# Mutations in a nanobody designed against Prp

The target was the ribosomal processing cysteine protease Prp from Eubacterium.

Target sequence: MTNITFYKTNNSFVGFRVLGHSGYAEEGSDIVCAGISVLTINFINSVDSFTNDKFILNENPDKALIEFKFKSKSSEQSQLLFKSLALGLNDLYEENRDFISLDYKEV

Starting nanobody, numbered sequentially along the chain: DVQLVESGGGSVQAGGSLRLSCAASGKTSSISIMGWFRQAPGKEREGVAAGITKSDTTYYADSVKGRFTVSLDNAENTVYLQMNSLKPEDTALYYCAARFRWVLNPLEVRDDYYWGQGTQVTVSS

Modelled complex:
Amino acid sequence: MTNITFYKTNNSFVGFRVLGHSGYAEEGSDIVCAGISVLTINFINSVDSFTNDKFILNENPDKALIEFKFKSKSSEQSQLLFKSLALGLNDLYEENRDFISLDYKEV
Amino acid sequence: DVQLVESGGGSVQAGGSLRLSCAASGKTSSISIMGWFRQAPGKEREGVAAGITKSDTTYYADSVKGRFTVSLDNAENTVYLQMNSLKPEDTALYYCAARFRWVLNPLEVRDDYYWGQGTQVTVSS
């Protein structure tokens, strides 16, 4: 199961964490892992390409971990990109509830 | 469309220090990752250290953590590698590398990196 957590402060996105392999359904979950990866990679590259916001990444491939955090208050452009990421990941979660958990955490 | 020029290599005794630099030219505004790989004689090229141009995020191979520091000067389109406490096993040809898009596992060797010509680092015992 892949665990997705969005970090929020006062209704603003400040980061996210993707953790875990989708183990049981490895053959069927390749599509799930691929979808999560494409959405997260596109988000990170979009923030990097289209904004000047600073961020930190924490990555551990053995745990299938990607963690993203803004270093400081992010731009309106980054918030829009984050809403787009959340839309896509929520849609993927709704279609794959056996393989994805998705939570929001106030930080 | 990116050219990378390394400098700072040389010979040093074990325990010594060297500082590598790599200047990028061309389409430098599109660079997301800059870093360092190395290839010792008879071994495959391996990632050493890398940074993201718009982030404080850095990546280090386990074998160099605590000894090497990667840093980026975005104004000069230059990446540095400070190498301290050098060991004979650090002897290698060191390559500067750059990529336009962030990718998972940036220290893995990939065909879509831009590469410099390399600078030799030799650490004698």

All structures and binding outcomes described here were predicted computationally, and none was measured.

## K to L at position 54, S to N at 55, N to E at 105

This candidate, mutated in CDR2 and CDR3, was predicted to bind far worse than the starting design, which remained the reference. Binder K54 had hydrogen-bonded to the backbone of target D48 and T51, and S55 to that of target F55. The backbone of binder N105 had bonded to target E59. The candidate could not be placed reliably, so no single mutation could be blamed, although leucine cannot make lysine's side-chain hydrogen bonds.

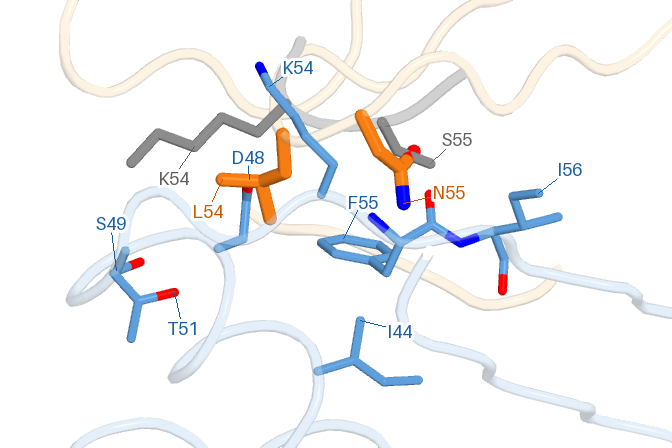
K to L at 54 and S to N at 55, overlaid on the earlier pose near target D48, T51 and F55, with old side chains gray, new ones orange and target residues blue. Dashes in these pictures mark polar contacts in a single prediction; the text counts only contacts that most of the models share.

## K to L at position 54, L to D at 104, N to T at 105

Predicted affinity was much lower with these three mutations, and they were dropped. Binder L104 had rested against target I41 and I66, a hydrophobic surface likely to suit aspartate poorly. The polar contacts of binder K54 were also at stake, and an uncertain binding orientation left the causes unresolved.

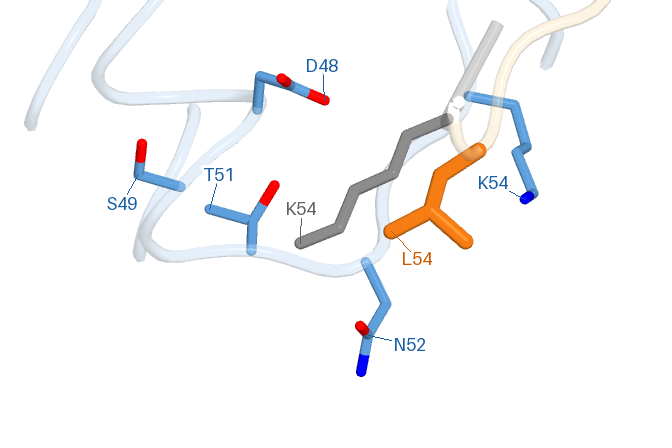
K to L at 54, overlaid on the earlier pose near target D48 and T51.

## S to R at position 32, K to I at 54, R to I at 101

These mutations, one in each CDR, were together predicted to destabilize the complex and were not kept. All three original residues had met one target helix: S32 hydrogen-bonded to target D48, K54 lay against it, and R101 against target N45. Isoleucines may have suited this polar face poorly, but no dependable placement emerged to show it.

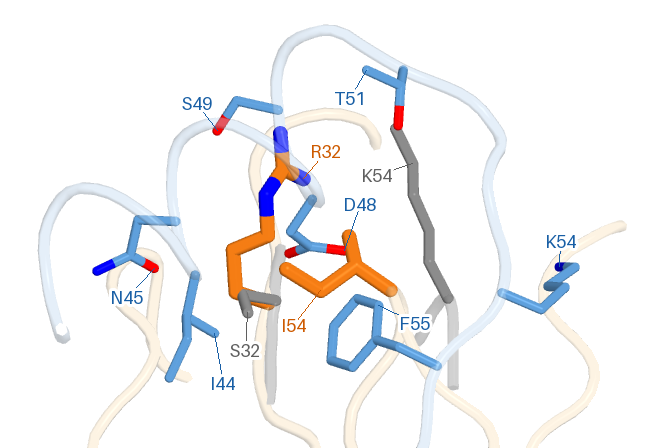
S to R at 32 and K to I at 54, overlaid on the earlier pose near target N45, D48 and T51.

## W to Y at position 102

This CDR3 mutation was predicted to be harmless but no improvement, so the reference stood. Tryptophan had covered target I41, I44 and L57 while its backbone bonded to target N45. Tyrosine lost I41 but kept the rest and added a hydrogen bond to target E59, while binder L104 lost contact with target I66. The new bond may have offset the reduced hydrophobic coverage.

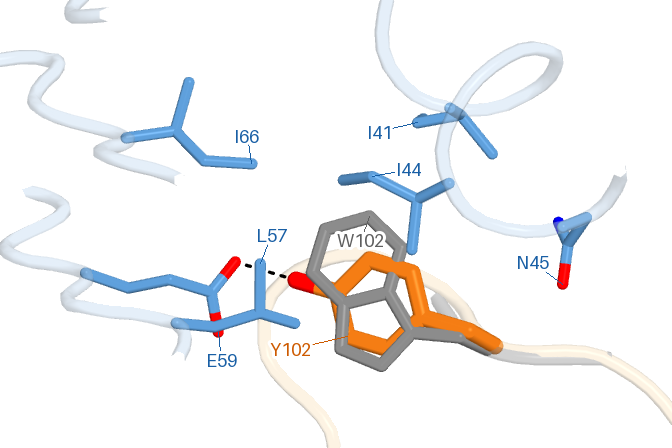
W to Y at 102, with target I41, I44, L57 and E59.

## I to L at position 52

Predicted affinity was essentially unchanged by this CDR2 mutation, which was not adopted. Isoleucine had touched F55 and L57 on a target strand, whereas leucine touched only L57. A similarly sized aliphatic side chain apparently served equally well.

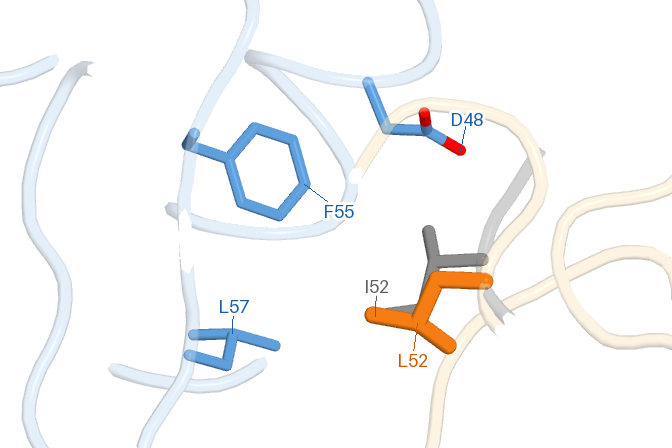
I to L at 52, with target F55 and L57.

## I to L at position 52, L to P at 104, N to G at 105

This candidate was predicted to bind better and became the reference. Binder L52 now lay against target F55, and P104 preserved the contacts with target I41 and I66. Binder G105 kept the backbone bond to target E59, though not asparagine's contact with target P61. Binder W102 also gained a hydrogen bond to E59. Rigid proline followed by flexible glycine may have favored a better-fitting CDR3 turn, but this comparison did not separate the mutations.

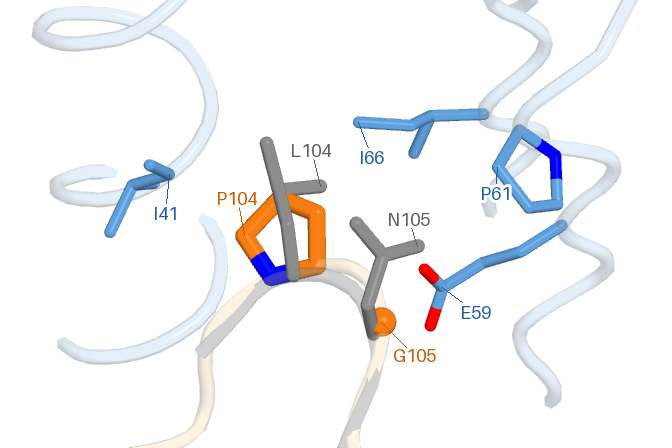
L to P at 104 and N to G at 105, with target I41, E59, P61 and I66.

## D to Q at position 56

This CDR2 mutation left predicted binding about the same and was not carried forward. Aspartate had formed a salt bridge with K71 in a target loop, while glutamine made no lasting contact. Binder S55 and T57 also lost hydrogen bonds to the backbone of target F55 and L57, respectively. The contacts did not explain why these losses cost so little.

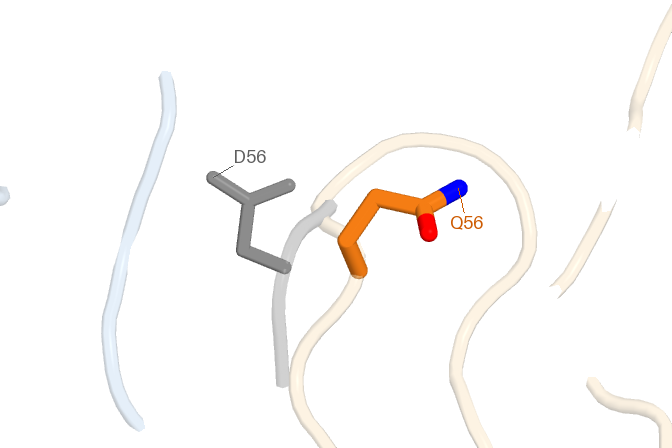
D to Q at 56, with the old binder overlaid on the new pose and no target residue near enough to draw.

## R to I at position 101, P to V at 104, G to S at 105

Together, these CDR3 mutations were predicted to destabilize the complex greatly, and the reference was retained. The original residues had contacted target N45, I41, I66 and E59, but their replacements could not be positioned with confidence. Losing proline and glycine may have altered the turn, although losing arginine could also have contributed.

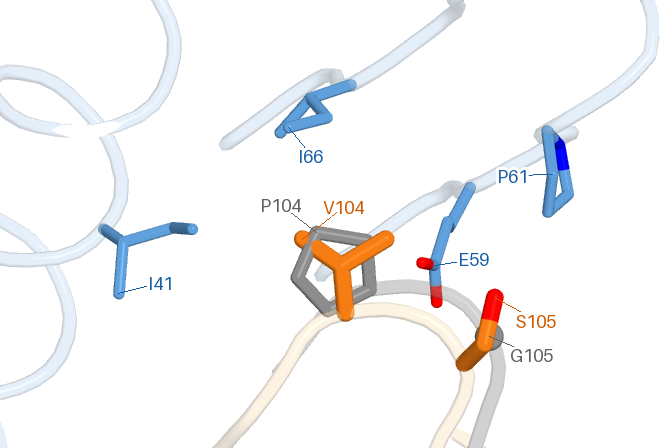
P to V at 104 and G to S at 105, with target I41, E59, P61 and I66.

## L to R at position 52

Arginine here was predicted to be very harmful and was rejected. It lay against target L57 rather than F55. Binder S55 lost both its packing and its hydrogen bond with F55, and binder S32 lost its bond to target D48. A new salt bridge between binder K54 and D48 did not compensate. A long, charged side chain probably fitted this hydrophobic patch poorly.

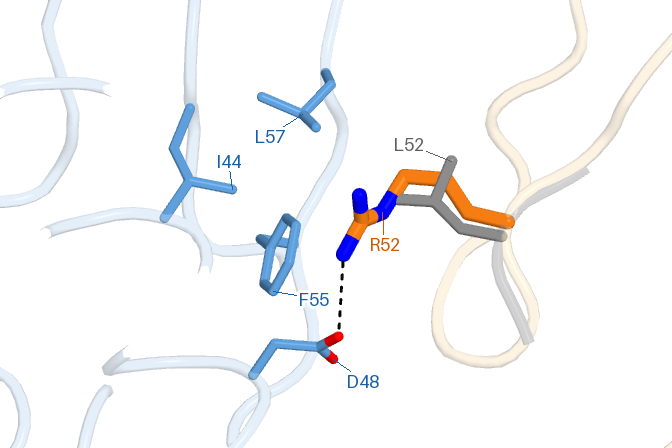
L to R at 52, with target D48, F55 and L57.

## L to I at position 52

Restoring isoleucine was predicted to be neutral, so leucine stayed. Isoleucine touched target L57 as well as F55, and binder D56 gained packing against target K71. The two isomers again appeared interchangeable, suggesting that the earlier improvement came from CDR3.

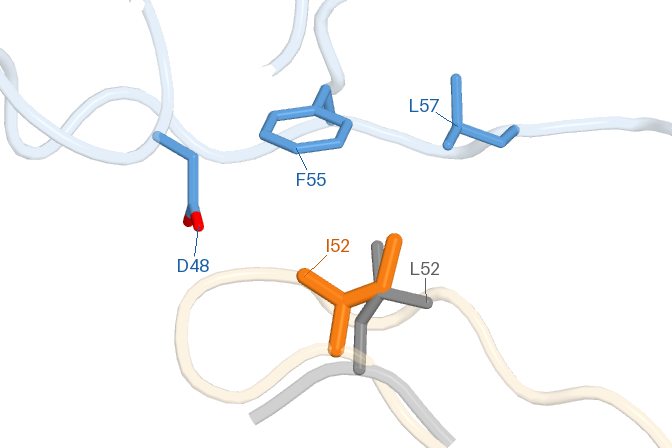
L to I at 52, with target F55 and L57.

## P to L at position 104

With leucine restored, the candidate was predicted to bind much worse, and proline was kept. Leucine still touched target I66 but met E59 instead of I41. Binder W102 lost its hydrogen bond to E59, and binder L52 its contact with target F55. Proline therefore mattered, at least beside G105, perhaps by holding the loop in shape.

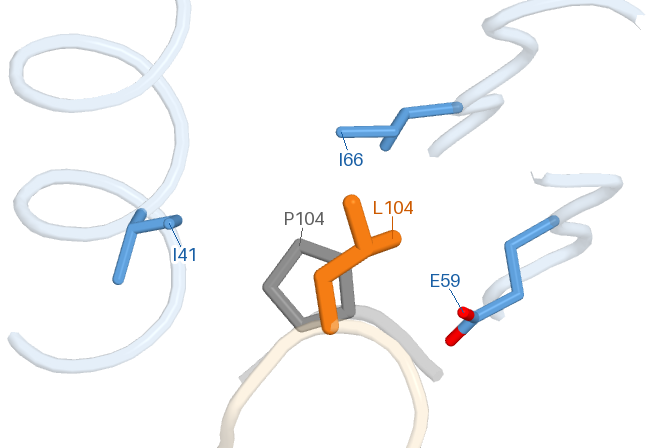
P to L at 104, with target I41, E59 and I66.

## P to F at position 104

Predicted affinity fell sharply with phenylalanine, which was discarded. Proline had fitted against target I41 and I66, whereas this candidate had no well-defined placement. Hydrophobicity alone seemed insufficient, and a compact residue that restrains the backbone probably suited the site better.

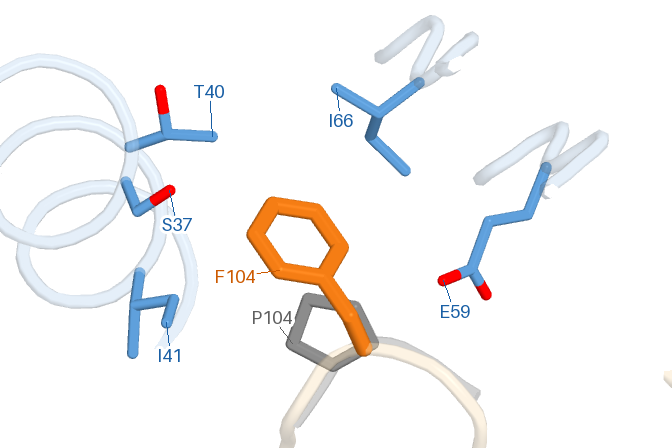
P to F at 104, with target I41, E59 and I66.

## D to Q at position 56, Y to H at 59, R to S at 101

This combination was predicted to bind worse and was set aside. Binder Y59, in CDR2, had packed against and hydrogen-bonded to target E59, but the shorter histidine only grazed target L57. Binder S101 scarcely reached target N45, and Q56 lost the salt bridge to target K71. Binder S32, S55 and T57 also lost hydrogen bonds. Because glutamine alone had been tolerated, the cost probably involved position 59, position 101 or both.

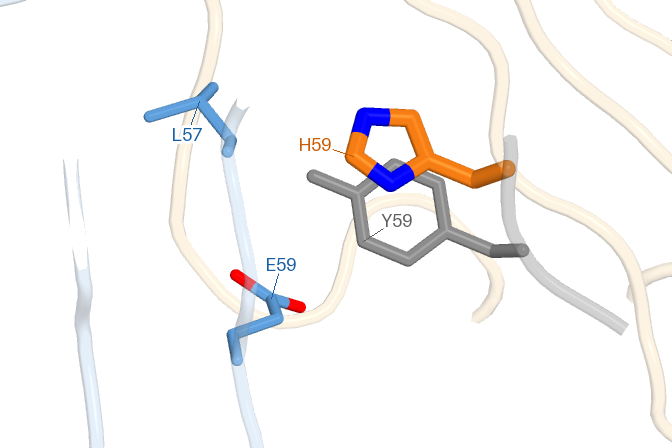
Y to H at 59, with target L57 and E59.

## T to M at position 53

This CDR2 mutation was predicted to stabilize the complex greatly, and the candidate became the reference. Neither threonine nor methionine contacted the target consistently. Nearby, binder K54 gained a hydrogen bond to the backbone of target T51 while losing packing against D48, and binder D56 gained packing against target K71. Methionine may have reshaped CDR2 indirectly, though these small shifts did not readily explain so large a gain.

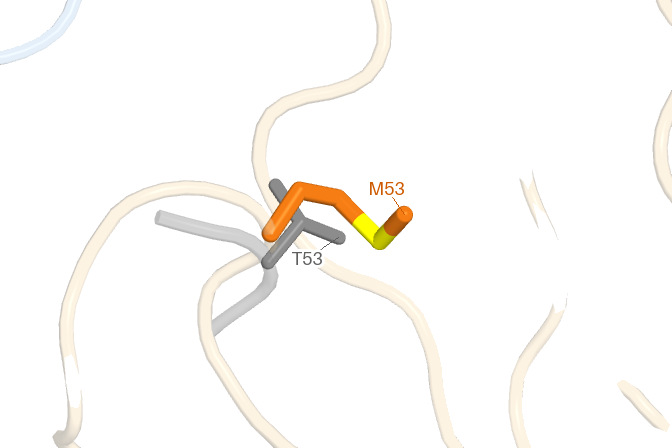
T to M at 53, with no target residue near enough to draw.

## D to S at position 56

Serine was predicted to be harmless, with no gain, and aspartate was retained. Serine still lay against target K71 and replaced the salt bridge with a hydrogen bond. As with glutamine, the result suggested that a negative charge was dispensable here.

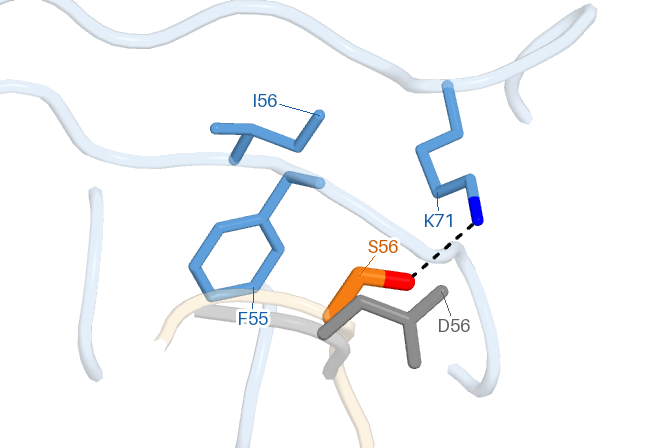
D to S at 56, with target F55, I56 and K71.

## L to Y at position 52

The candidate with tyrosine had much lower predicted affinity and was not kept. Tyrosine left target F55, lay against L57 and hydrogen-bonded to E59. Binder W102 gained contact with target I66, but binder T57 lost its bond to the backbone of F55. Like arginine, tyrosine was probably too large to let CDR2 sit closely against the target strand.

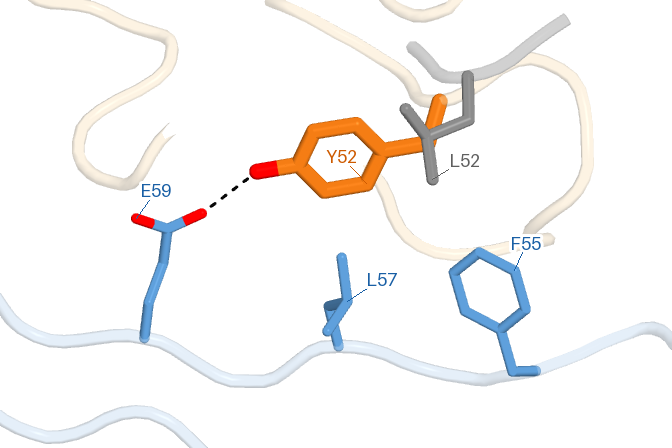
L to Y at 52, with target F55, L57 and E59.

## R to D at position 101

This CDR3 charge reversal was predicted to be severely harmful, so the reference stood. Arginine had packed against target N45, which the short aspartate hardly reached. Its negative charge may also have been unfavorable near target D48, one helical turn away.

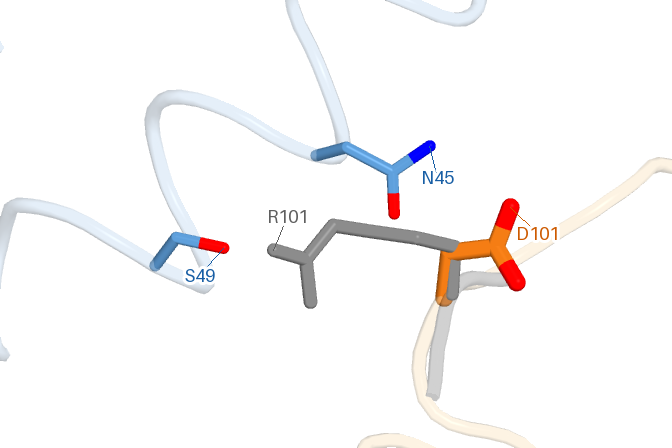
R to D at 101, with target N45 and S49.

## Final design and preferences of the target

The best design carried I to L at position 52, T to M at 53, L to P at 104 and N to G at 105. It was predicted to bind far better than the starting nanobody, with a confidently modelled interface.

Final sequence: DVQLVESGGGSVQAGGSLRLSCAASGKTSSISIMGWFRQAPGKEREGVAAGLMKSDTTYYADSVKGRFTVSLDNAENTVYLQMNSLKPEDTALYYCAARFRWVPGPLEVRDDYYWGQGTQVTVSS

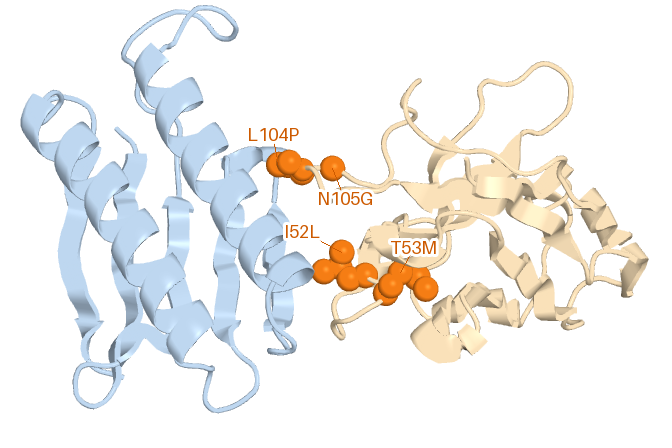
The final complex, with the target pale blue, the binder pale orange and the mutated side chains as orange spheres.

In CDR3, the predictions favored an aromatic residue at 102 over the hydrophobic surface around target I44 and L57, with either tryptophan or tyrosine tolerated. They favored proline at 104 against target I41, followed by glycine, whose backbone bonded to target E59 but whose own contribution was never isolated. Arginine was preferred at 101, beside target N45.

In CDR2, they favored leucine or isoleucine at 52 against target F55, and methionine at 53 despite its lack of steady contact. Binder K54, S55 and T57 supplied hydrogen bonds to the target backbone, and Y59 to target E59. None of these was mutated alone, although every candidate that replaced K54 with a hydrophobic residue was predicted to bind worse. Position 56 accepted aspartate, glutamine or serine.

The predictions argued against arginine or tyrosine at 52, aspartate at 101, and leucine or phenylalanine in place of proline at 104.